# Fitting a nanobody to a bacterial hydrolase domain

A tryptophan sits on one strand of the target site, its broad ring sharing the surface with tyrosines, arginines and acidic side chains. The target is a bacterial 3-keto-disaccharide hydrolase domain-containing protein, and the binder is a nanobody with three binding loops, CDR1 to CDR3.

Target sequence: MTASTMSSFPLDHLPDSADLLSVEAEVVSIDGREALRVALTPQTAAGVPDVDYIDQPTLVVLPVDFRNGRIDTDIRSGLGSDAPEYARGFAGIAYRVSDDAQQFESAYLRPTNGRKVNPPAPRDVRAVQYFSYPDWKYERLRNEFPDGGFEAGADIAPDEWINFSIEVGEKRVAVTVNGERVLELEDTMTPASSGRVALWVDIGTVAYFSNLVVTPAS

Starting nanobody: EVQLLESGGGEVQPGGSLRLSCAASGFSVNIGDMSWYRQAPGKQREWVSTIGPRDPPYYAESVKGRFTISRDNAKNTLYLQMSSLRAEDTAVYYCAKYPGSHAHGDDDDYTYWGQGTLVTVKP

Modelled complex:
């Protein structure tokens, strides 16, 4: 039996082979922890959502291959000072990122929907979401699966450190937030593939990532 | 300013066909996802079909094989070709534009809607 090697990214330095796609990234000290700060580049953020479209891969792509297994990281996410009114501080992990980065799966946090900030329904059950870029984003998932299960509530808030874990199988995805399983999917639609792991952020987010560990299956 | 104007509604016999149009201004129809929704009397608005920038369009189960969504970038217009129409298809049909950000999935205030066009399929 050949076990794949665990890969560790403390994110106290930007990895030499990391690719930045429409994001900027910088190691900073925050509350005594060195972490990788990630936000959209100004050019990407300048798109006008009602006129232009900015939906594109916004990733720090890490030099690690992945198909199935477990990804653990700490995430602290919130809104930048210039965030558009609709921004919600979305940040998370992409995996199975294709060579051209035009296909990937993701699970991510929506901290402004966390139960700690008492959001209105239905946002109170939309703090964690899965999507598959580009074919299965939140809109299609909600439209085609109205009884759903691709999103869940969580006891989180913006601007706090959150332990975030994703377990990935051929058609299975499970998300654990601060030690609590919050989302479990058994029938994901995108065929499993091998690809890289990446940090993902949405418009208006300033997120900090620390201590990312990839533990491959099989 | 984003504006959407539907047209092409009317009365039709069962089994008939109609083509709905949605003229767009203030943005390009090939940017982001565009959708058709409908609202029958006394019912909530329901999703019909969506077309994105790159992938094949997708449809509600109730209309698959009968409706085709498309767009004409030169005319900046979204279309819904409806065929094999049934009494159950009677509704006001709306086109909609979603912003391209995941954030707007939590707040429908940022979804743009047209005024609607009435389709009546005779019993």
């Amino acid at each position: 039996m050949t076990a794949s090697t665990m890969s560790s990214f403390p994110l106290d330095h930007l990895p030499d082979s990391a690719d930045l796609l429409s994001v900027e990234a910088e190691v900073v000290s925050i509350d005594g922890r060195e972490a990788l700060r990630v936000a959209l580049t100004p050019q990407t953020a300048a798109g006008v959502p009602d006129v232009d479209y900015i939906d594109q891969p916004t990733l720090v792509v890490l030099p690690v291959d992945f198909r199935n297994g477990r990804i653990d990281t700490d995430i602290r996410s919130g809104l930048g000072s210039d965030a558009p009114e609709y921004a919600r501080g979305f940040a998370g992990i992409a995996y199975r990122v294709s060579d051209d980065a035009q296909q990937f799966e993701s699970a991510y946090l929506r901290p402004t929907n966390g139960r700690k900030v008492n959001p209105p329904a239905p946002r109170d059950v939309r703090a964690v979401q899965y999507f598959s870029y580009p074919d299965w984003k939140y809109e299609r998932l909600r439209n085609e699966f109205p009884d759903g299960g691709f999103e869940a509530g969580a006891d989180i808030a913006p601007d706090e450190w959150i332990n975030f874990s994703i377990e990935v199988g051929e058609k299975r995805v499970a998300v654990t937030v601060n030690g609590e399983r919050v989302l479990e999917l058994e029938d994901t639609m995108t065929p499993a593939s091998s690809g890289r792991v990446a940090l993902w952020v949405d418009i208006g987010t300033v997120a900090y990532f620390s201590n990312l560990v990839v533990t491959p299956a099989s | 300013e984003v504006q959407l104007l539907e047209s092409g509604g009317g009365e039709v016999q069962p089994g008939g066909s109609l083509r709905l149009s949605c003229a767009a201004s203030g943005f390009s129809v090939n940017i982001g996802d565009m959708s058709w929704y409908r609202q029958a009397p006394g019912k909530q608005r329901e999703w019909v079909s969506t077309i994105g920038p790159r992938d094949p369009p997708y449809y509600a189960e109730s209309v698959k094989g009968r409706f085709t969504i498309s767009r004409d970038n030169a005319k900046n217009t979204l279309y819904l070709q409806m065929s094999s129409l049934r009494a159950e298809d009677t509704a006001v049909y709306y086109c909609a534009k979603y912003p391209g950000s995941h954030a707007h999935g939590d707040d429908d205030d940022y979804t743009y809607w047209g005024q609607g066009t009435l389709v009546t399929v005779k019993p």

All structures and binding outcomes here come from computation, and none has been measured. Each candidate mutates the incumbent, the best nanobody so far. Numbering runs sequentially along each chain.

## Candidate 1

With p.Tyr98Asn + p.Ala103Asn + p.His104Glu + p.Tyr112Arg, predicted binding stays about the same, so the starting design remains the incumbent. In CDR3, position 98 trades packing against target Glu139 for a hydrogen bond to it. Binder residue 103 leaves target Phe90 for Tyr86 and Asp202, while binder Glu104 rests against target Tyr138. These exchanges may simply balance out.

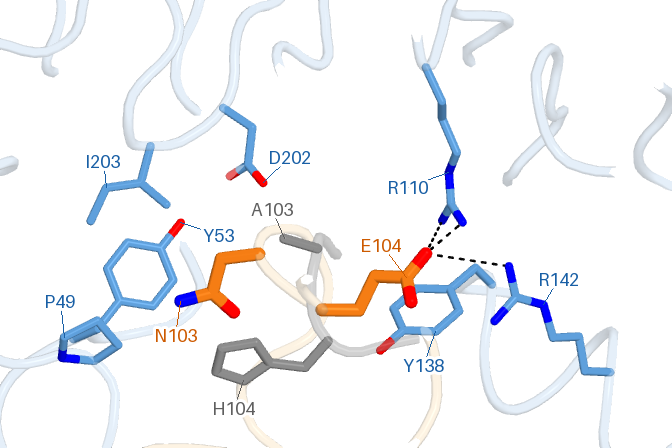
Binder p.Ala103Asn + p.His104Glu, with old side chains gray, new ones orange, and target residues including Tyr138 and Asp202 blue. These views use one predicted model apiece and draw its polar contacts as dashes; the text counts only contacts that most of the models share.

## Candidate 2

The mutations p.Gly26Gln + p.Phe27Tyr + p.Asp55Tyr + p.Asp106Ser leave predicted binding essentially unchanged and are dropped. In CDR3, Ser106 gives up aspartate's salt bridges to target Arg110 and Arg142, instead bonding through its backbone to target Tyr138. In CDR2, the new Tyr55 packs against target Pro134 and Lys137, perhaps compensating.

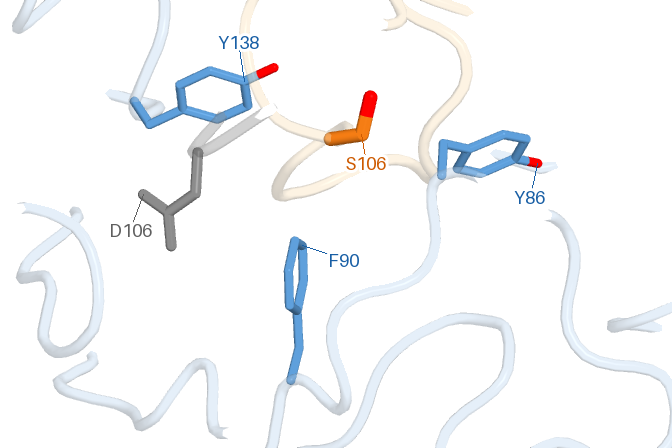
Binder p.Asp106Ser with target Tyr86, Phe90 and Tyr138, the old binder overlaid on the new pose.

## Candidate 3

For p.Ser101Tyr + p.Tyr110His, predicted binding holds level, and the incumbent stays. In CDR3, Tyr101 reaches target Ile54, Asp55 and the Gln56 backbone, where serine only grazed target Tyr53. Binder His110 preserves tyrosine's contacts with target Glu85 and Tyr86. Extra contact alone brings no evident benefit.

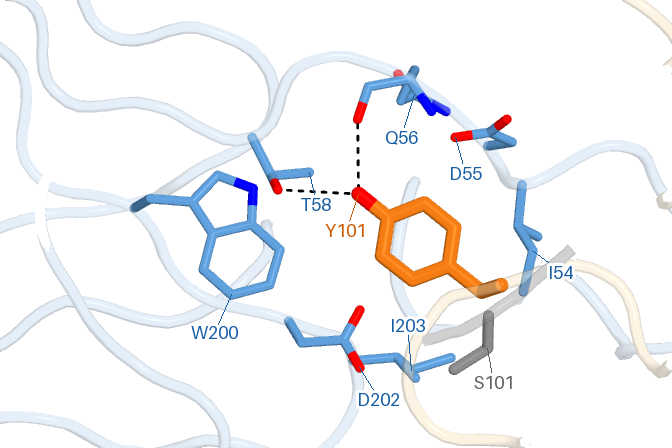
Binder p.Ser101Tyr with target Ile54, Asp55 and Gln56.

## Candidate 4

Pairing p.Gly26Phe + p.Tyr98Asn makes little difference to predicted binding, and neither is kept. Phe26 in CDR1 finds no stable partner, and the shorter Asn98 in CDR3 only brushes target Tyr138 and Glu139. The old tyrosine's packing against Glu139 seems dispensable here.

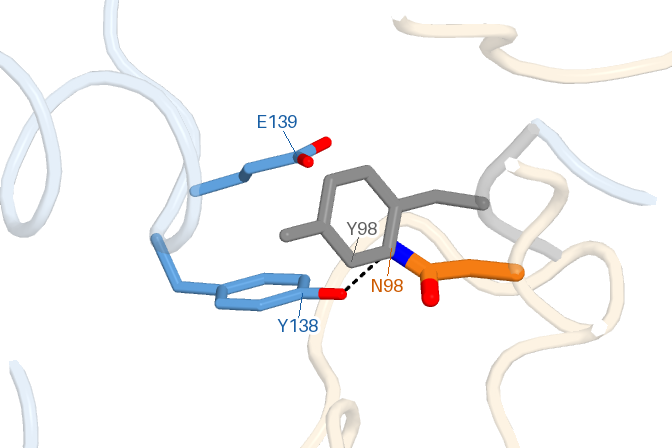
Binder p.Tyr98Asn with target Tyr138 and Glu139.

## Candidate 5

The CDR3 mutations p.Gly100Pro + p.Ser101Gly + p.His102Gln + p.His104Gly are predicted to boost binding, making this the incumbent. Binder Pro100 packs against target Tyr53 and Tyr86, where glycine offered almost no contact. Binder Gln102 keeps histidine's place against the target's tryptophan, Trp200, and adds a backbone hydrogen bond to target Asp202. Proline restricts a backbone while glycine permits tight turns, so together they may shape the loop to the site, though no mutation is tested alone.

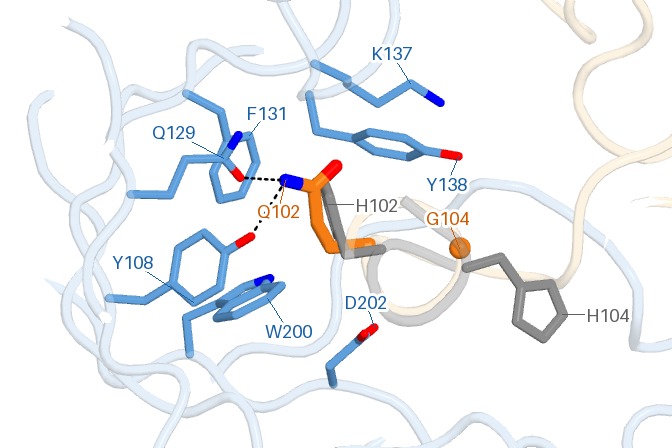
Binder p.His102Gln + p.His104Gly with target Tyr138, Trp200 and Asp202.

## Candidate 6

Next, p.Ile31Asn + p.Pro56Ser is predicted to boost binding, and both mutations carry forward. In CDR1, Ile31 packed against target Asp50 and Ile54. Asparagine retains the Ile54 contact and hydrogen-bonds to the Asp50 backbone, which a hydrocarbon side chain cannot do. CDR2 position 56 has no lasting contact before or after, but removing proline might help nearby binder Pro53 settle against target Pro134.

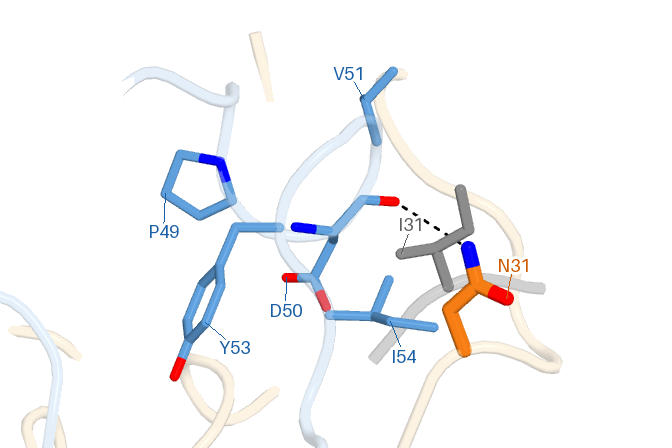
Binder p.Ile31Asn with target Asp50, Tyr53 and Ile54.

## Candidate 7

Together, p.Ala103Arg + p.Gly105Tyr + p.Tyr110Val are predicted to diminish binding sharply, leaving the incumbent in place. In CDR3, Arg103 reaches target Trp200 but loses alanine's contacts with Tyr86, Phe90 and Asp202. Binder Tyr105 loses the backbone bond to target Arg110, and binder Val110 lets go of target Glu85 and Tyr86. The loop may need small residues at its tip and a ring farther along.

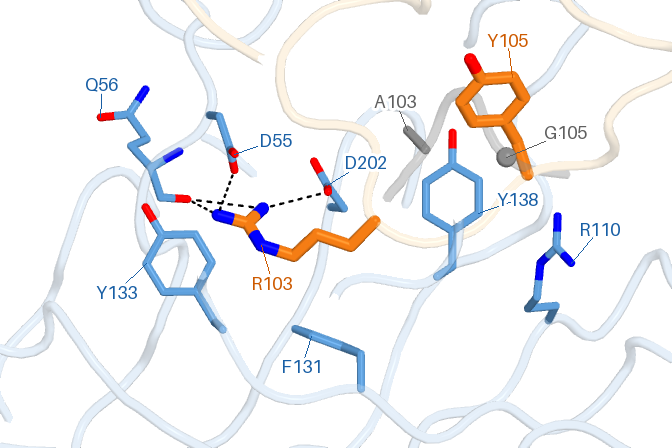
Binder p.Ala103Arg + p.Gly105Tyr with target Arg110, Tyr138 and Asp202, the old binder overlaid on the new pose.

## Candidate 8

Predicted binding is greatly diminished by p.Asp33Tyr + p.Tyr58Asp, and the pair is discarded. Tyr33 in CDR1 removes a negative charge near target Glu139 and packs against target Lys137. In CDR2, however, Asp58 abandons target Arg140 and sits beside target Glu144. Lost ring packing and new repulsion could outweigh any relief in CDR1.

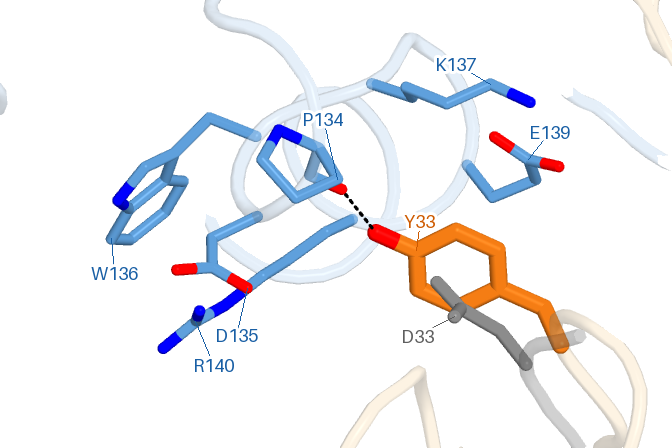
Binder p.Asp33Tyr with target Pro134, Lys137 and Glu139.

## Candidate 9

The pair p.Phe27Trp + p.Lys97Gly is predicted to diminish binding and is set aside. Trp27 in CDR1 makes no lasting contact, where phenylalanine skimmed target Asp50. At the base of CDR3, glycine erases Lys97's packing and salt bridge with that same aspartate, a plausible source of the decline.

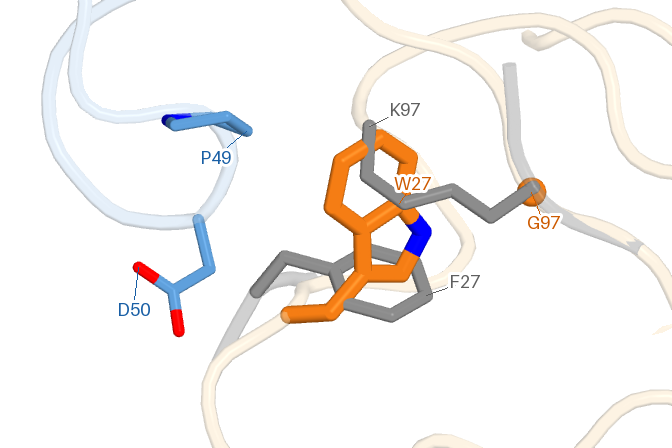
Binder p.Phe27Trp + p.Lys97Gly with target Pro49 and Asp50, the old binder overlaid on the new pose.

## Candidate 10

With p.Tyr58Phe + p.Gly101Tyr + p.Tyr110His, predicted binding diminishes, so the incumbent holds. Binder Phe58 keeps its contact with target Arg140. In CDR3, Tyr101 gains packing against target Tyr86, Phe90 and Ile203, but its neighbor Gln102 comes away from target Phe131 and Trp200. Binder His110 also loses target Glu85. The added ring at 101 may displace a loop that already fits.

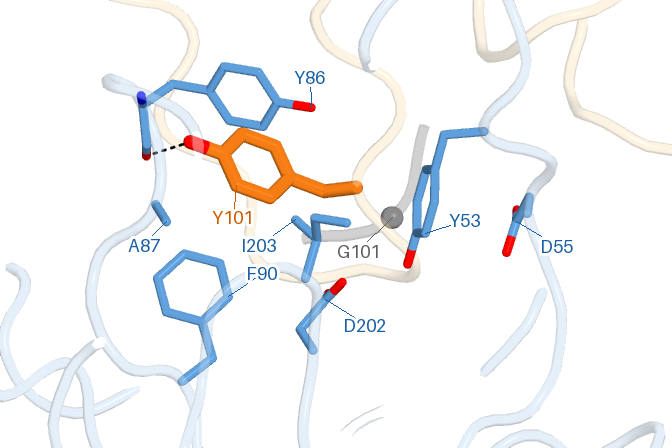
Binder p.Gly101Tyr with target Tyr86, Phe90 and Ile203.

## Candidate 11

Combining p.Tyr58Gln + p.Tyr98Leu + p.Gly104Val + p.Asp106Ser is predicted to diminish binding, and none is retained. Binder Gln58 leaves target Arg140, and binder Leu98 cannot keep tyrosine's hydrogen bond to target Asn143. Farther along CDR3, Val104 gains packing, but Ser106 forfeits salt bridges to target Arg88 and Arg123. Candidate 2 tolerates that serine, so charge loss may be only part of the explanation.

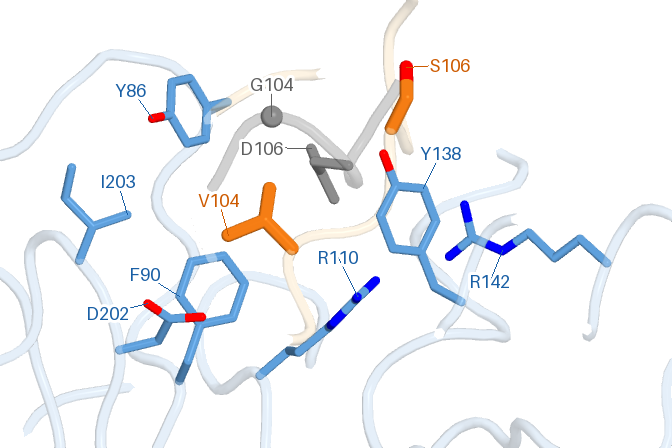
Binder p.Gly104Val + p.Asp106Ser with target Tyr86, Phe90 and Arg142, the old binder overlaid on the new pose.

## Candidate 12

The set p.Val29Ile + p.Tyr58Phe + p.Tyr110Phe is predicted to boost binding and becomes the incumbent. Both tyrosines shed their hydroxyls but keep their rings: binder Phe58 adds target Asp135 to its Arg140 contact, and binder Phe110 stays against target Glu85 and Tyr86. Binder Ile29 has no stable target partner but might reshape CDR1, where Asn31 gains contacts with target Tyr53 and Asp55. The contributions cannot be separated.

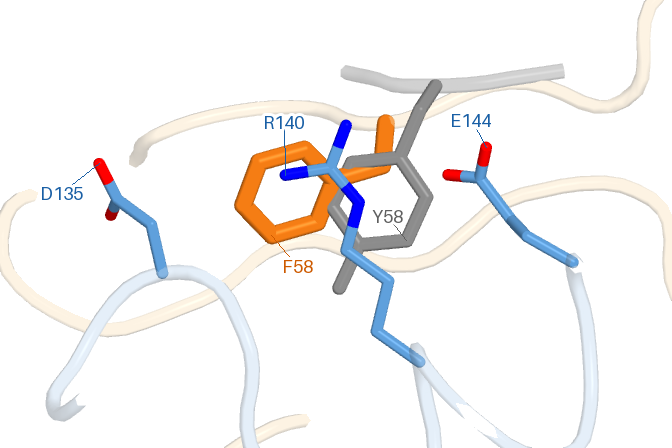
Binder p.Tyr58Phe with target Asp135, Arg140 and Glu144.

## Candidate 13

Introducing p.Thr50Val + p.Lys97Arg + p.Pro99Ala is predicted to diminish binding steeply, so the incumbent stays. Val50 in CDR2 remains marginal to the interface, while Arg97 and Ala99 in CDR3 preserve contacts with target Asp50 and Tyr86, respectively. Binder Asp106 loses its salt bridge to target Arg88, but the contacts do little to explain so large a drop.

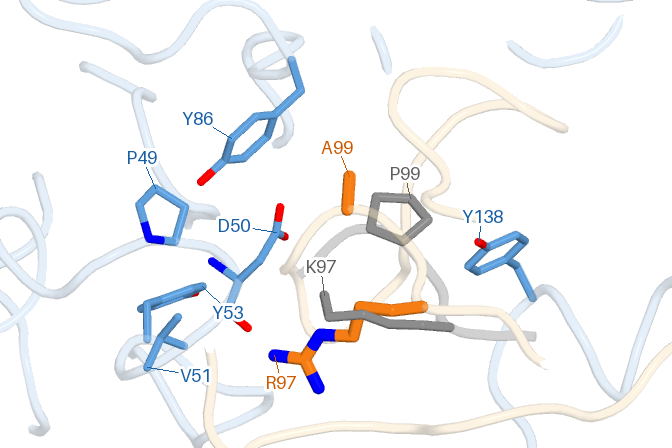
Binder p.Lys97Arg + p.Pro99Ala with target Asp50 and Tyr86.

## Candidate 14

Under p.Gly26Ala + p.Asp33Tyr + p.Lys97Asn + p.Gly104Glu, predicted binding diminishes greatly, and nothing carries forward. In CDR3, Glu104 forms salt bridges with target Arg110 and Arg142. However, binder Tyr33 loses aspartate's salt bridge to target Lys137, and binder Asn97 no longer reaches target Asp50. The new charge pairs apparently cannot offset these losses and a loosened CDR1.

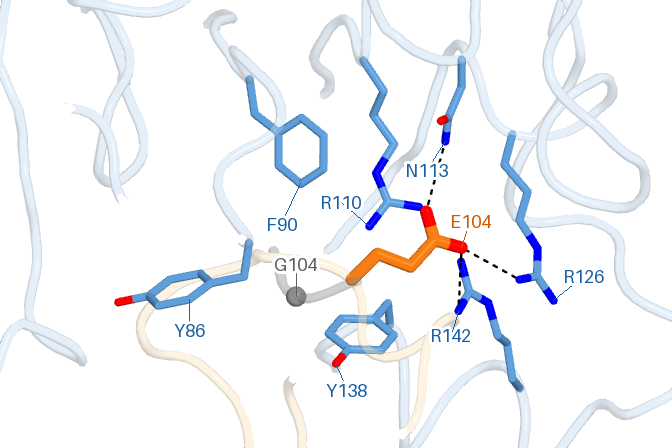
Binder p.Gly104Glu with target Arg110, Asn113 and Arg142.

## Candidate 15

The mutations p.Asn31Tyr + p.Pro100Trp are predicted to diminish binding severely and are dropped. In CDR1, Tyr31 loses asparagine's hydrogen bonds to the backbone of target Val51 and Tyr53. In CDR3, Trp100 keeps target Tyr53 but loses Pro49 and Tyr86. Both replacements may be too bulky to nestle against this part of the target.

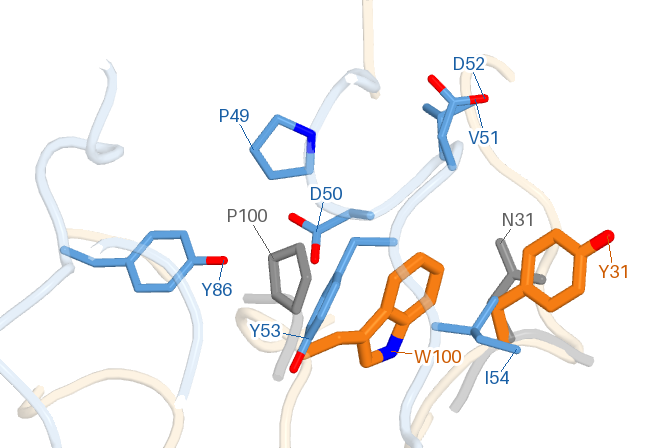
Binder p.Asn31Tyr + p.Pro100Trp with target Pro49, Val51, Tyr53 and Tyr86.

## Candidate 16

The combination p.Asp33Lys + p.Ala103Asp + p.Gly104Met + p.Phe110Leu is predicted to diminish binding heavily and is not adopted. The variant cannot be placed reliably on the target, so its contacts are unknown. In the incumbent, Ala103 lies against target Phe90, Tyr108 and Trp200, near Asp202, where an acid would plausibly fit poorly. Binder Lys33 would also forfeit the salt bridge to target Lys137.

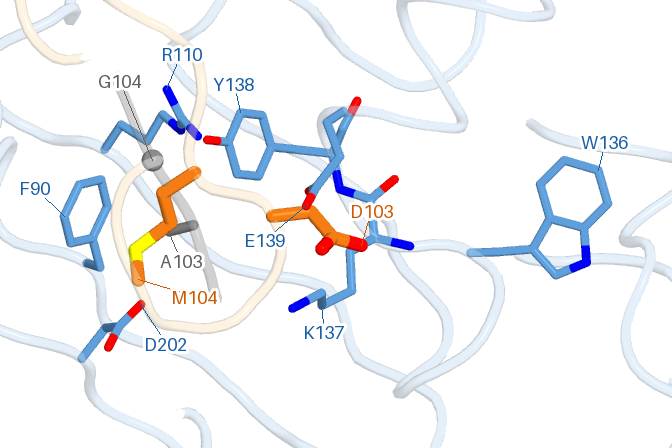
Binder p.Ala103Asp + p.Gly104Met with target Phe90, Arg110 and Asp202, the variant overlaid on the earlier design's pose.

## The resulting design

Candidate 12 is the best overall. It accumulates the mutations of candidates 5, 6 and 12 and is predicted to bind far better than the starting nanobody, with a confidently modelled interface.

Final nanobody: EVQLLESGGGEVQPGGSLRLSCAASGFSINNGDMSWYRQAPGKQREWVSTIGPRDSPFYAESVKGRFTISRDNAKNTLYLQMSSLRAEDTAVYYCAKYPPGQAGGDDDDFTYWGQGTLVTVKP

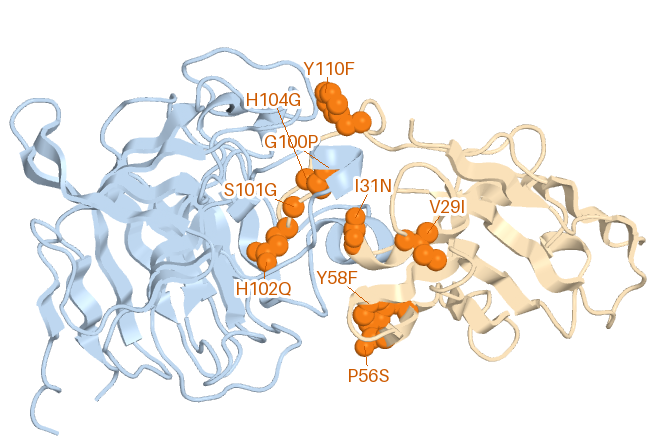
The whole final complex, with the target pale blue, the binder pale orange and side chains that differ from the start as orange spheres.

## What this target wants

The predictions favor a compact CDR3. Binder Pro100 meets target Tyr53 and Tyr86, while binder Gln102 and Ala103 fit around target Trp200 and offer their backbones to Asp202. Binder glycines 104 and 105 present backbone to target Arg110, and binder Asp106 supplies a negative charge for target Arg88 and Arg110, although serine there is tolerated in one combination.

Around that core, they favor a small amide at binder position 31 to hydrogen-bond with the target backbone, and aromatic rings at binder positions 58 and 110. Binder Asp33 and Lys97, facing target Lys137 and Asp50, look worth keeping: every candidate replacing either has diminished predicted binding, though always alongside other mutations.

Once the loop fits, the predictions argue against added bulk at binder positions 100, 101 and 103 to 105, a large ring at 31, or an acid at 58. Against this target, a new contact seems worth little if it displaces those already in place.